# Tuning a minibinder against a Fur family regulator

The starting design is a 94-residue minibinder that sets two strands, the loop between them and two helices against a largely helical surface of its target, a Fur family transcriptional regulator from Sphingobacterium. All structures and binding outcomes here are computed predictions, not laboratory measurements.

Target: MEEAKDMIMTLLADNGYVVSQKRRVIIDILCRKKYIQSVDDFWWDIRRQHNISWATVYNTIRLLVQIGCVIPADTESRQQQFTLCV

Starting design: MKEIKELIKEAKEEAKEILEKKPGSKGFKEQVKAALKLFKMIEASGYEYLYDSDNGIKFPASDVIEDIIDALKNGDIEELFGNLEFLSEILEEQ

Co-folded model of the target and the binder:
């Protein structure tokens, strides 16, 4: 778990991305959950303890897909799902 | 009397111009300040959506614009650039 978070942070820094404190919180929670059933559900779980917008949650997920740390899951659901792959 | 679609198109151009400037520079701050009216108009509309076709996800443009405005007010360069990059990428897909 800590190894996955450290790897993600290193990859982001090496690729020149700015990692805000809000992004660090999102990444930490994702490393614990490993799976996103939907962006809305993931956001609501974060929102319980953190004042982080839906857009910030989604742009973080999208960034992690771009660098290969997260993959979109193939699903029958109309809601896009995601899986941590580090 | 600008339509919301024209405001979003202008926001795409402003985001590109802002991203080309060095953060913290006078030109960067002046460009964002000049665009602030546009960002606030889009925020006030509250209903124009952006679409990420790669993931099939739709979300209000105002959510991103609100985060940009807040980051500028707080001087939070990390949040500002993250949201500008996101906005620019999504708008190029439109």
């Amino acid at each position: 778990m800590e190894e996955a978070k450290d790897m993600i942070m290193t990859l982001l820094a090496d690729n020149g991305y700015v990692v805000s404190q809000k992004r660090r919180v999102i990444i930490d929670i994702l490393c614990r959950k490993k799976y996103i059933q939907s962006v809305d559900d993931f956001w609501w779980d974060i929102r319980r303890q953190h004042n982080i917008s839906w857009a910030t949650v989604y742009n973080t997920i999208r960034l992690l897909v771009q660098i290969g740390c997260v993959i979109p899951a193939d699903t029958e659901s109309r809601q896009q799902q995601f899986t941590l792959c580090v | 009397m600008k339509e919301i679609k024209e405001l979003i198109k202008e926001a795409k151009e402003e985001a590109k111009e802002i991203l080309e400037k060095k953060p913290g520079s006078k030109g960067f701050k002046e460009q964002v300040k000049a665009a602030l009216k546009l960002f606030k108009m889009i925020e006030a509309s509250g209903y124009e959506y952006l679409y990420d076709s790669d993931n099939g996800i739709k979300f209000p443009a105002s959510d991103v614009i609100e985060d940009i405005i807040d980051a500028l007010k707080n001087g939070d360069i990390e949040e500002l650039f993250g949201n500008l990059e996101f906005l620019s990428e999504i708008l190029e897909e439109q």

On the binder's second strand, Ile57 and Phe59 rest against the target's Trp54 and Tyr58. The binder's Asp52, Glu89 and Glu93 form salt bridges with target Arg62, while its fourth helix stretches from there to target Val18 and Ser20. This design is the first running best, and each candidate is made from the running best of the moment.

## 1. What do D63W and F86L do?

Binder Asp63 grazes target Trp54 and Ala55, while binder Phe86 lies against target Tyr58, Asn59 and Arg62. The calculation disfavors the candidate and gives it no reliable placement. Leucine may cover less surface than the ring, or tryptophan may crowd the interface.

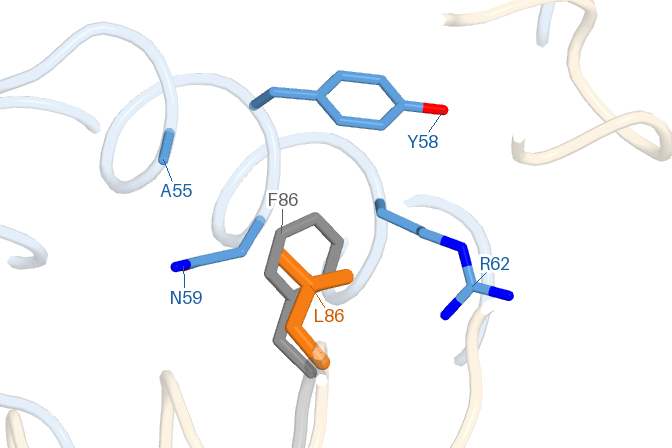
F86L laid onto the earlier pose, with the old side chain gray, the new one orange and target Tyr58, Asn59 and Arg62 blue. Each close-up shows one of several predicted models, with close polar atoms joined by dashes; the discussion ignores those that don't recur across predictions.

## 2. How do E78Q and E79R fare?

On the fourth helix, Glu78 touches target Val18 and Ser20, and Glu79 hydrogen-bonds to that serine. The pair is strongly disfavored, and its pose is uncertain. The shift toward positive charge may suit the neighborhood of target Arg23 poorly.

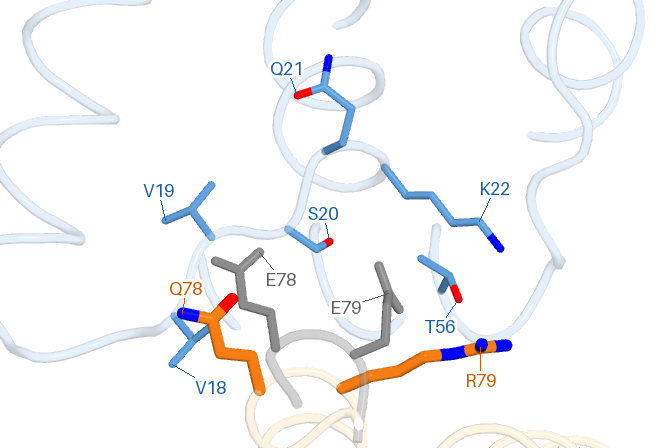
E78Q and E79R laid onto the earlier pose, near target Val18, Ser20 and Lys22.

## 3. What follows from S25E, E79L and F86L?

Binder Ser25 has no lasting contact, Glu79 bonds to target Ser20, and Phe86 covers target Tyr58, Asn59 and Arg62. The calculation heavily disfavors this set, finding no dependable arrangement. Giving up both a polar contact and an aromatic face could unseat the fourth helix.

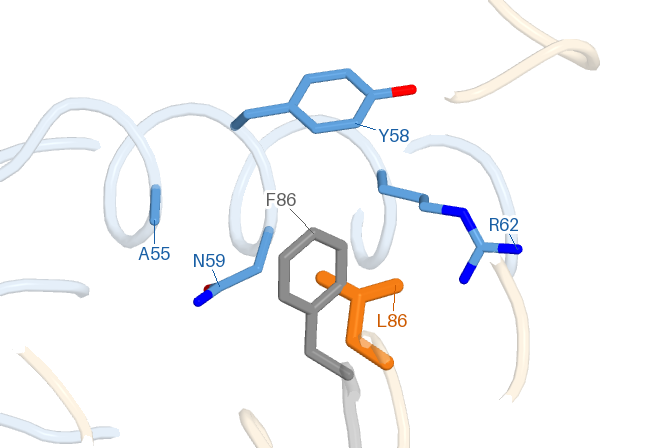
F86L laid onto the earlier pose, beside target Tyr58, Asn59 and Arg62.

## 4. What happens with F59Y and E89A?

Binder Phe59 leans on target Trp54 and Tyr58. Binder Glu89 pairs with target Arg62 and hydrogen-bonds to target Gln66. This candidate is sharply disfavored and cannot be placed with confidence. Alanine cannot make the salt bridge, and the added hydroxyl may fit badly against the target's rings.

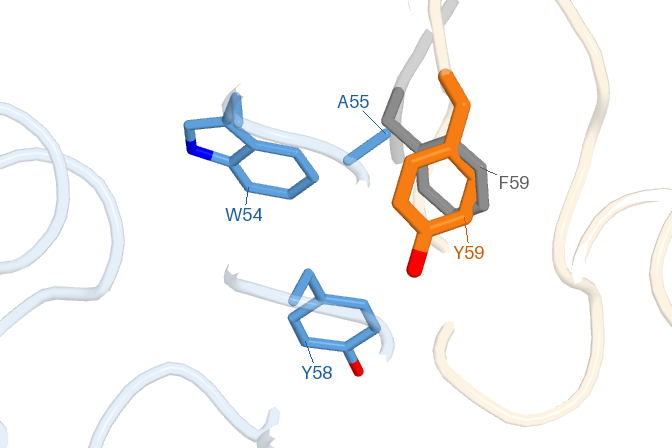
F59Y beside target Trp54, Ala55 and Tyr58.

## 5. What do D52Y, N55Y and F59I change?

The binder's Asp52 and Asn55 hydrogen-bond to target Tyr58 and meet target Arg62 and Phe82, respectively. Its Phe59 sits against target Trp54 and Tyr58. The combination is disfavored. No trustworthy pose emerges, so the loss of the aspartate's salt bridge is only a possible cause.

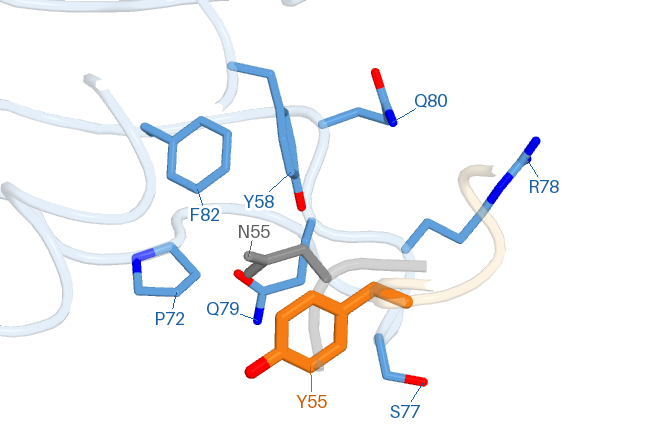
N55Y among target Tyr58, Pro72, Gln80 and Phe82.

## 6. How do I57E and E85W compare?

Binder Ile57 nestles among target Trp54, Tyr58, Gln80 and Phe82, while binder Glu85 skims target Tyr17. The calculation strongly disfavors the pair and leaves its position unresolved. Putting a carboxylate among aromatic rings is probably costly, though the tryptophan may contribute.

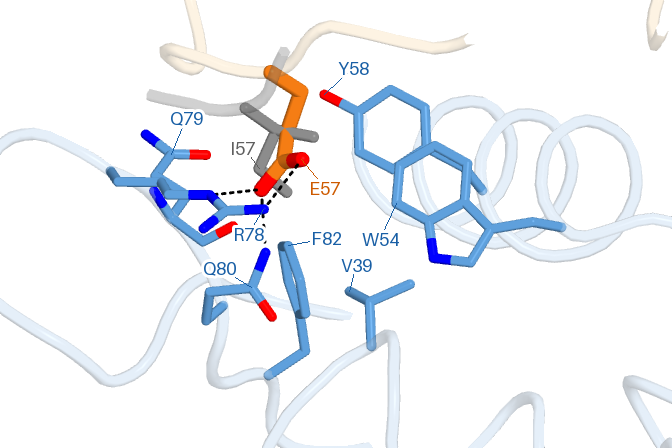
I57E among target Val39, Trp54, Tyr58 and Phe82.

## 7. What comes of E79R and F86E?

Binder Glu79 bonds to target Ser20, and binder Phe86 spans target Tyr58, Asn59 and Arg62. The candidate is disfavored by a wide margin, with no settled pose. Glutamate might attract that arginine but probably cannot replace the ring's packing, and the charge reversal at 79 may add repulsion.

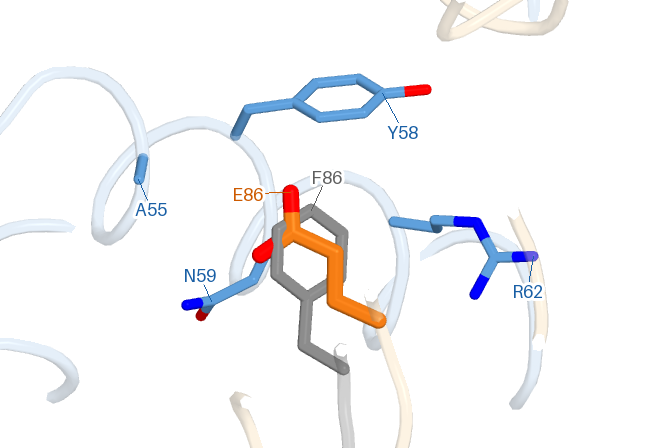
F86E laid onto the earlier pose, facing target Tyr58, Asn59 and Arg62.

## 8. What do D52Q and N83Q do?

Binder Asp52 links target Tyr58 and Arg62, whereas binder Asn83 only brushes target Asn59. The calculation disfavors these substitutions, and their contacts are uncertain. Glutamine at 52 can still hydrogen-bond, but its lack of charge may matter beside the arginine.

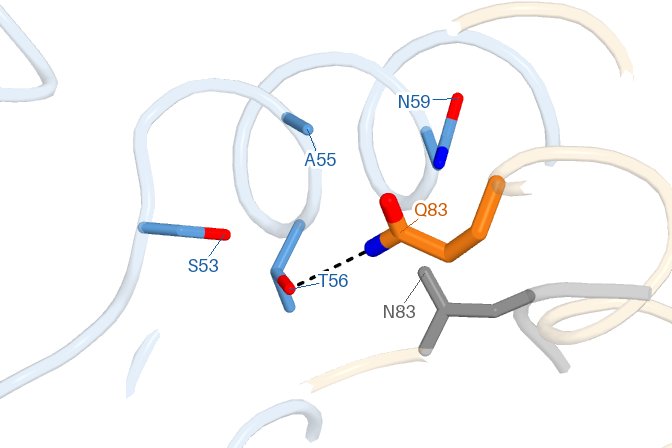
N83Q near target Ala55, Thr56 and Asn59.

## 9. How do I57M and N83H fare?

Binder Ile57 contacts target Trp54, Tyr58, Gln80 and Phe82, and binder Asn83 just reaches target Asn59. The calculation is essentially indifferent, so the starting design remains the running best.

Met57 meets target Val39, Trp54 and Tyr58, while His83 grazes target Thr56 and Asn59. Binder Asn55, Phe59 and Ile90 each lose some packing. Another hydrophobic side chain seems tolerable at 57, with gains and losses perhaps cancelling.

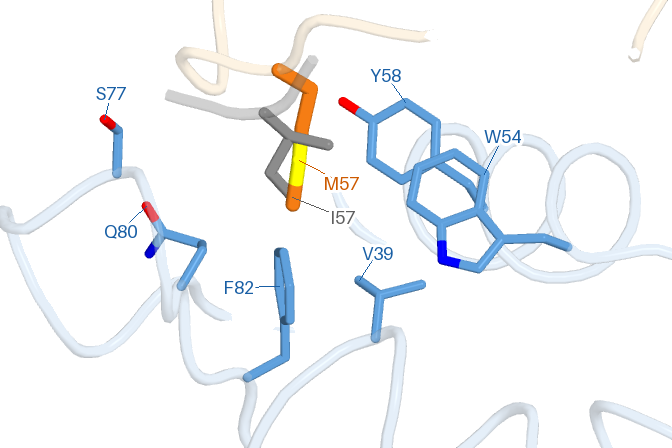
I57M beside target Val39, Trp54 and Tyr58.

## 10. What follows from D52N, E78K and E79D?

Binder Asp52 engages target Tyr58 and Arg62, while the two glutamates face the target loop bearing Val18 and Ser20. The set is heavily disfavored and lacks a credible pose. Neutralizing position 52, reversing the charge at 78 or shortening the acid at 79 could each contribute.

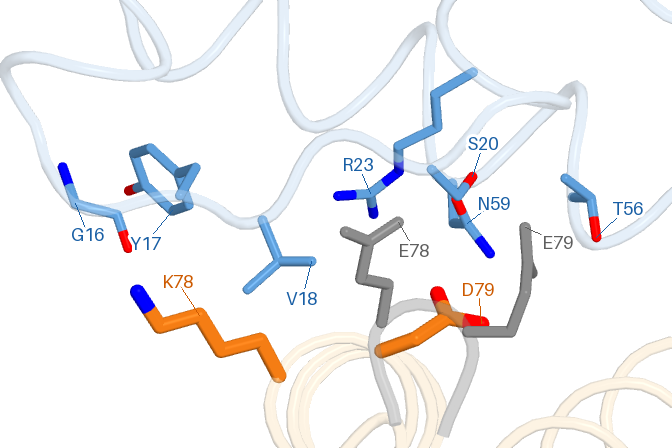
E78K and E79D laid onto the earlier pose, near target Val18, Ser20 and Arg23.

## 11. What happens with N55Y and G82F?

Binder Asn55 hydrogen-bonds to target Tyr58 and touches target Phe82. Binder Gly82 scarcely reaches target Arg23. The calculation favors this candidate, which becomes the running best.

Tyr55 lies against target Arg62, Pro72, Gln80 and Phe82. The binder's new Phe82 meets target Tyr17, Arg23, Asn59 and Leu63. Salt bridges appear from binder Asp54 to target Arg62 and from binder Glu79 to target Arg23, while binder Glu78 leaves target Ser20. Both rings plausibly cover surface that the smaller residues leave open, but their contributions cannot be separated.

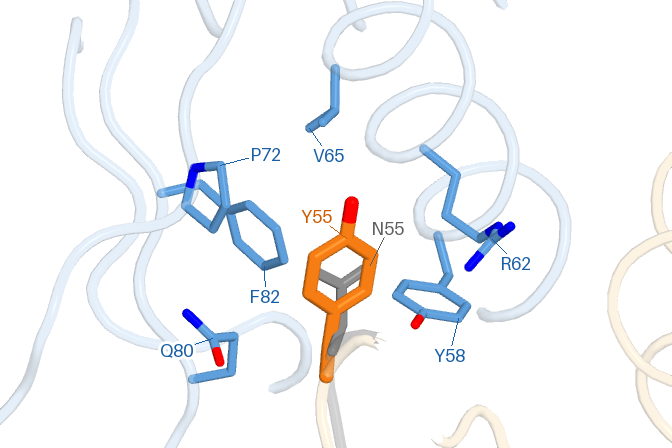
N55Y among target Arg62, Pro72, Gln80 and Phe82.

## 12. What do F59V, E78K and I90L change?

The binder's Phe59 touches target Trp54 and Tyr58, its Glu78 target Val18, and its Ile90 target Arg62. The candidate is favored, and all three substitutions enter the running best.

Val59 keeps the aromatic partners and adds target Ala55, Lys78 stays on target Val18, and Leu90 makes no persistent contact. Binder Pro60 now meets target Trp54, and binder Asp63 hydrogen-bonds to the backbone of target Trp54 and Ala55. The binder loses the Asp54 salt bridge and some packing by Asp52 and Tyr55. The compact valine may let its neighbors settle closer, though no candidate isolates it.

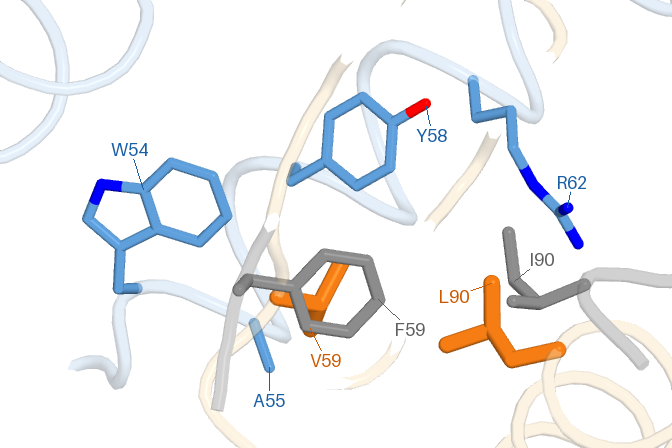
F59V and I90L with target Trp54, Ala55, Tyr58 and Arg62.

## 13. How do F82Y and E89G compare?

Binder Phe82 rests on target Arg23, Asn59 and Leu63, and binder Glu89 pairs with target Arg62. The calculation disfavors the change.

Tyr82 keeps the ring's partners, adds target Tyr17 and hydrogen-bonds to the backbone of target Asn59. Binder Asp54 regains its salt bridge and Tyr55 returns to target Phe82, but binder Gly89 and Phe86 no longer hold target Arg62. Those losses, along with glycine's tendency to loosen helices, may outweigh the gains.

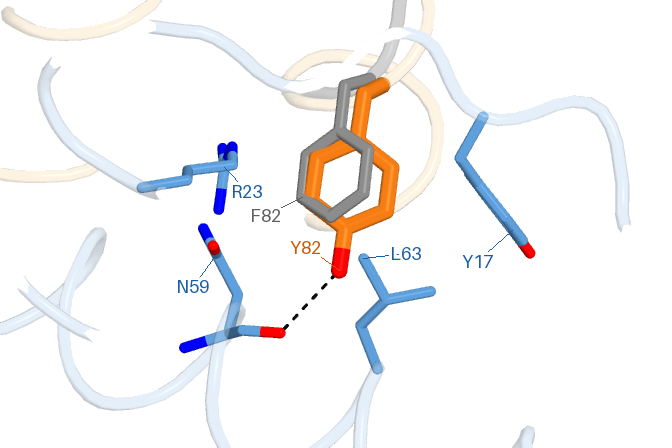
F82Y among target Tyr17, Arg23, Asn59 and Leu63.

## 14. What comes of D76E and E92K?

Neither Asp76, in a binder loop, nor Glu92, on the fourth helix, touches the target consistently. Favored by the calculation, this candidate becomes the running best. The new residues also lack stable contacts, although binder Tyr55 regains target Phe82. The contacts offer no clear explanation.

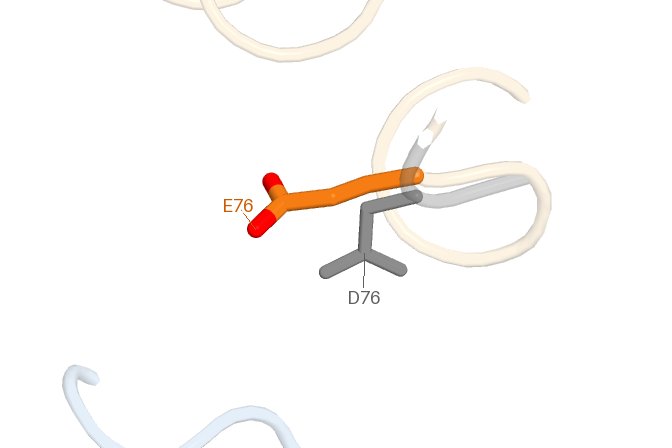
D76E, with no target residue near enough to draw.

## 15. What do E79Q and F86M do?

Binder Glu79 touches target Ser20 and pairs with target Arg23, while binder Phe86 covers target Tyr58, Asn59 and Arg62. The calculation strongly disfavors the pair and cannot place it reliably. Glutamine keeps the size without the charge, and methionine stays hydrophobic without the ring, so either missing feature may matter.

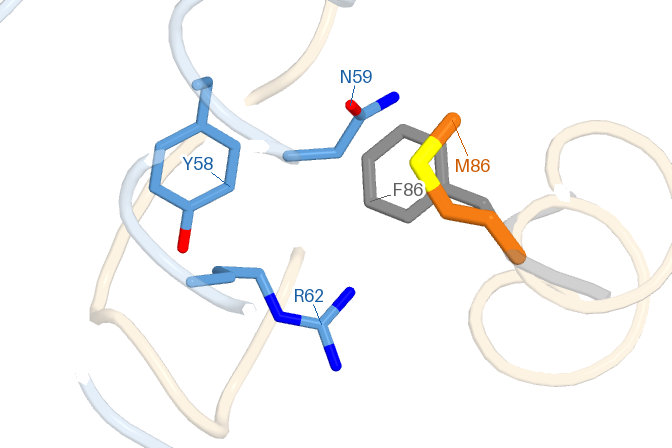
F86M laid onto the earlier pose, beside target Tyr58, Asn59 and Arg62.

## 16. How do Y47L, E66D and E79I fare?

Binder Tyr47 and Glu66 have no regular target partners, whereas Glu79 engages target Ser20 and Arg23. This candidate is heavily disfavored.

Leu47 and Asp66 remain unengaged, and Ile79 merely brushes target Val18 and Arg23. Binder Asn83 gains a hydrogen bond to target Asn59, while binder Val59 loses target Ala55. The missing salt bridge at 79 is the likeliest cause.

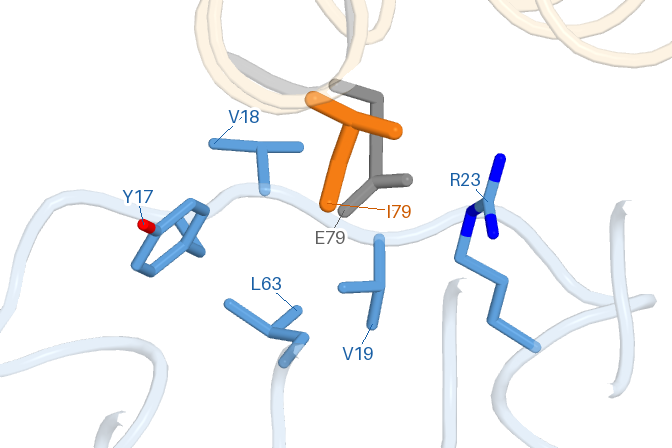
E79I, with the old binder laid onto the new pose, near target Tyr17, Val18 and Arg23.

## The resulting design

The overall best is candidate 14, carrying N55Y, F59V, D76E, E78K, G82F, I90L and E92K. The calculation strongly favors it over the start and predicts its interface with confidence.

Final design: MKEIKELIKEAKEEAKEILEKKPGSKGFKEQVKAALKLFKMIEASGYEYLYDSDYGIKVPASDVIEDIIDALKNGEIKELFFNLEFLSELLKEQ

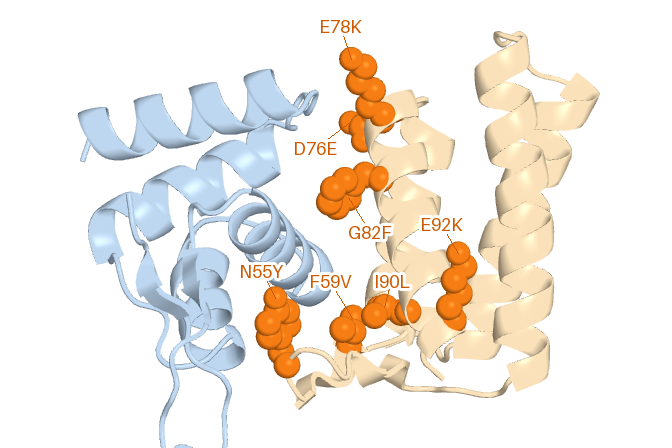
The final complex, with the target pale blue, the binder pale orange and side chains that differ from the start as orange spheres.

## What this target wants

The predictions favor hydrophobic cover for target Trp54 and Tyr58, supplied by binder Ile57, Val59 and Pro60. Nearby, binder Asp63 hydrogen-bonds to the target backbone, and Asp67 to target Ser53 and Thr56. They also favor aromatic rings on the binder: Tyr55 against target Pro72, Gln80 and Phe82; Phe82 against target Arg23, Asn59 and Leu63; and Phe86 across target Tyr58, Asn59 and Arg62.

Acids complete the modelled interface, with binder Asp52 and Glu89 facing target Arg62, and Glu79 facing target Arg23. Every candidate that replaces Glu79 is strongly disfavored, even the one with aspartate, suggesting that reach matters alongside charge.

Because substitutions always come in groups, these preferences are inferences. On that footing, the predictions favor keeping those acids and Phe86, and avoiding a charge at binder position 57, a bulky ring at 63 or glycine at 89.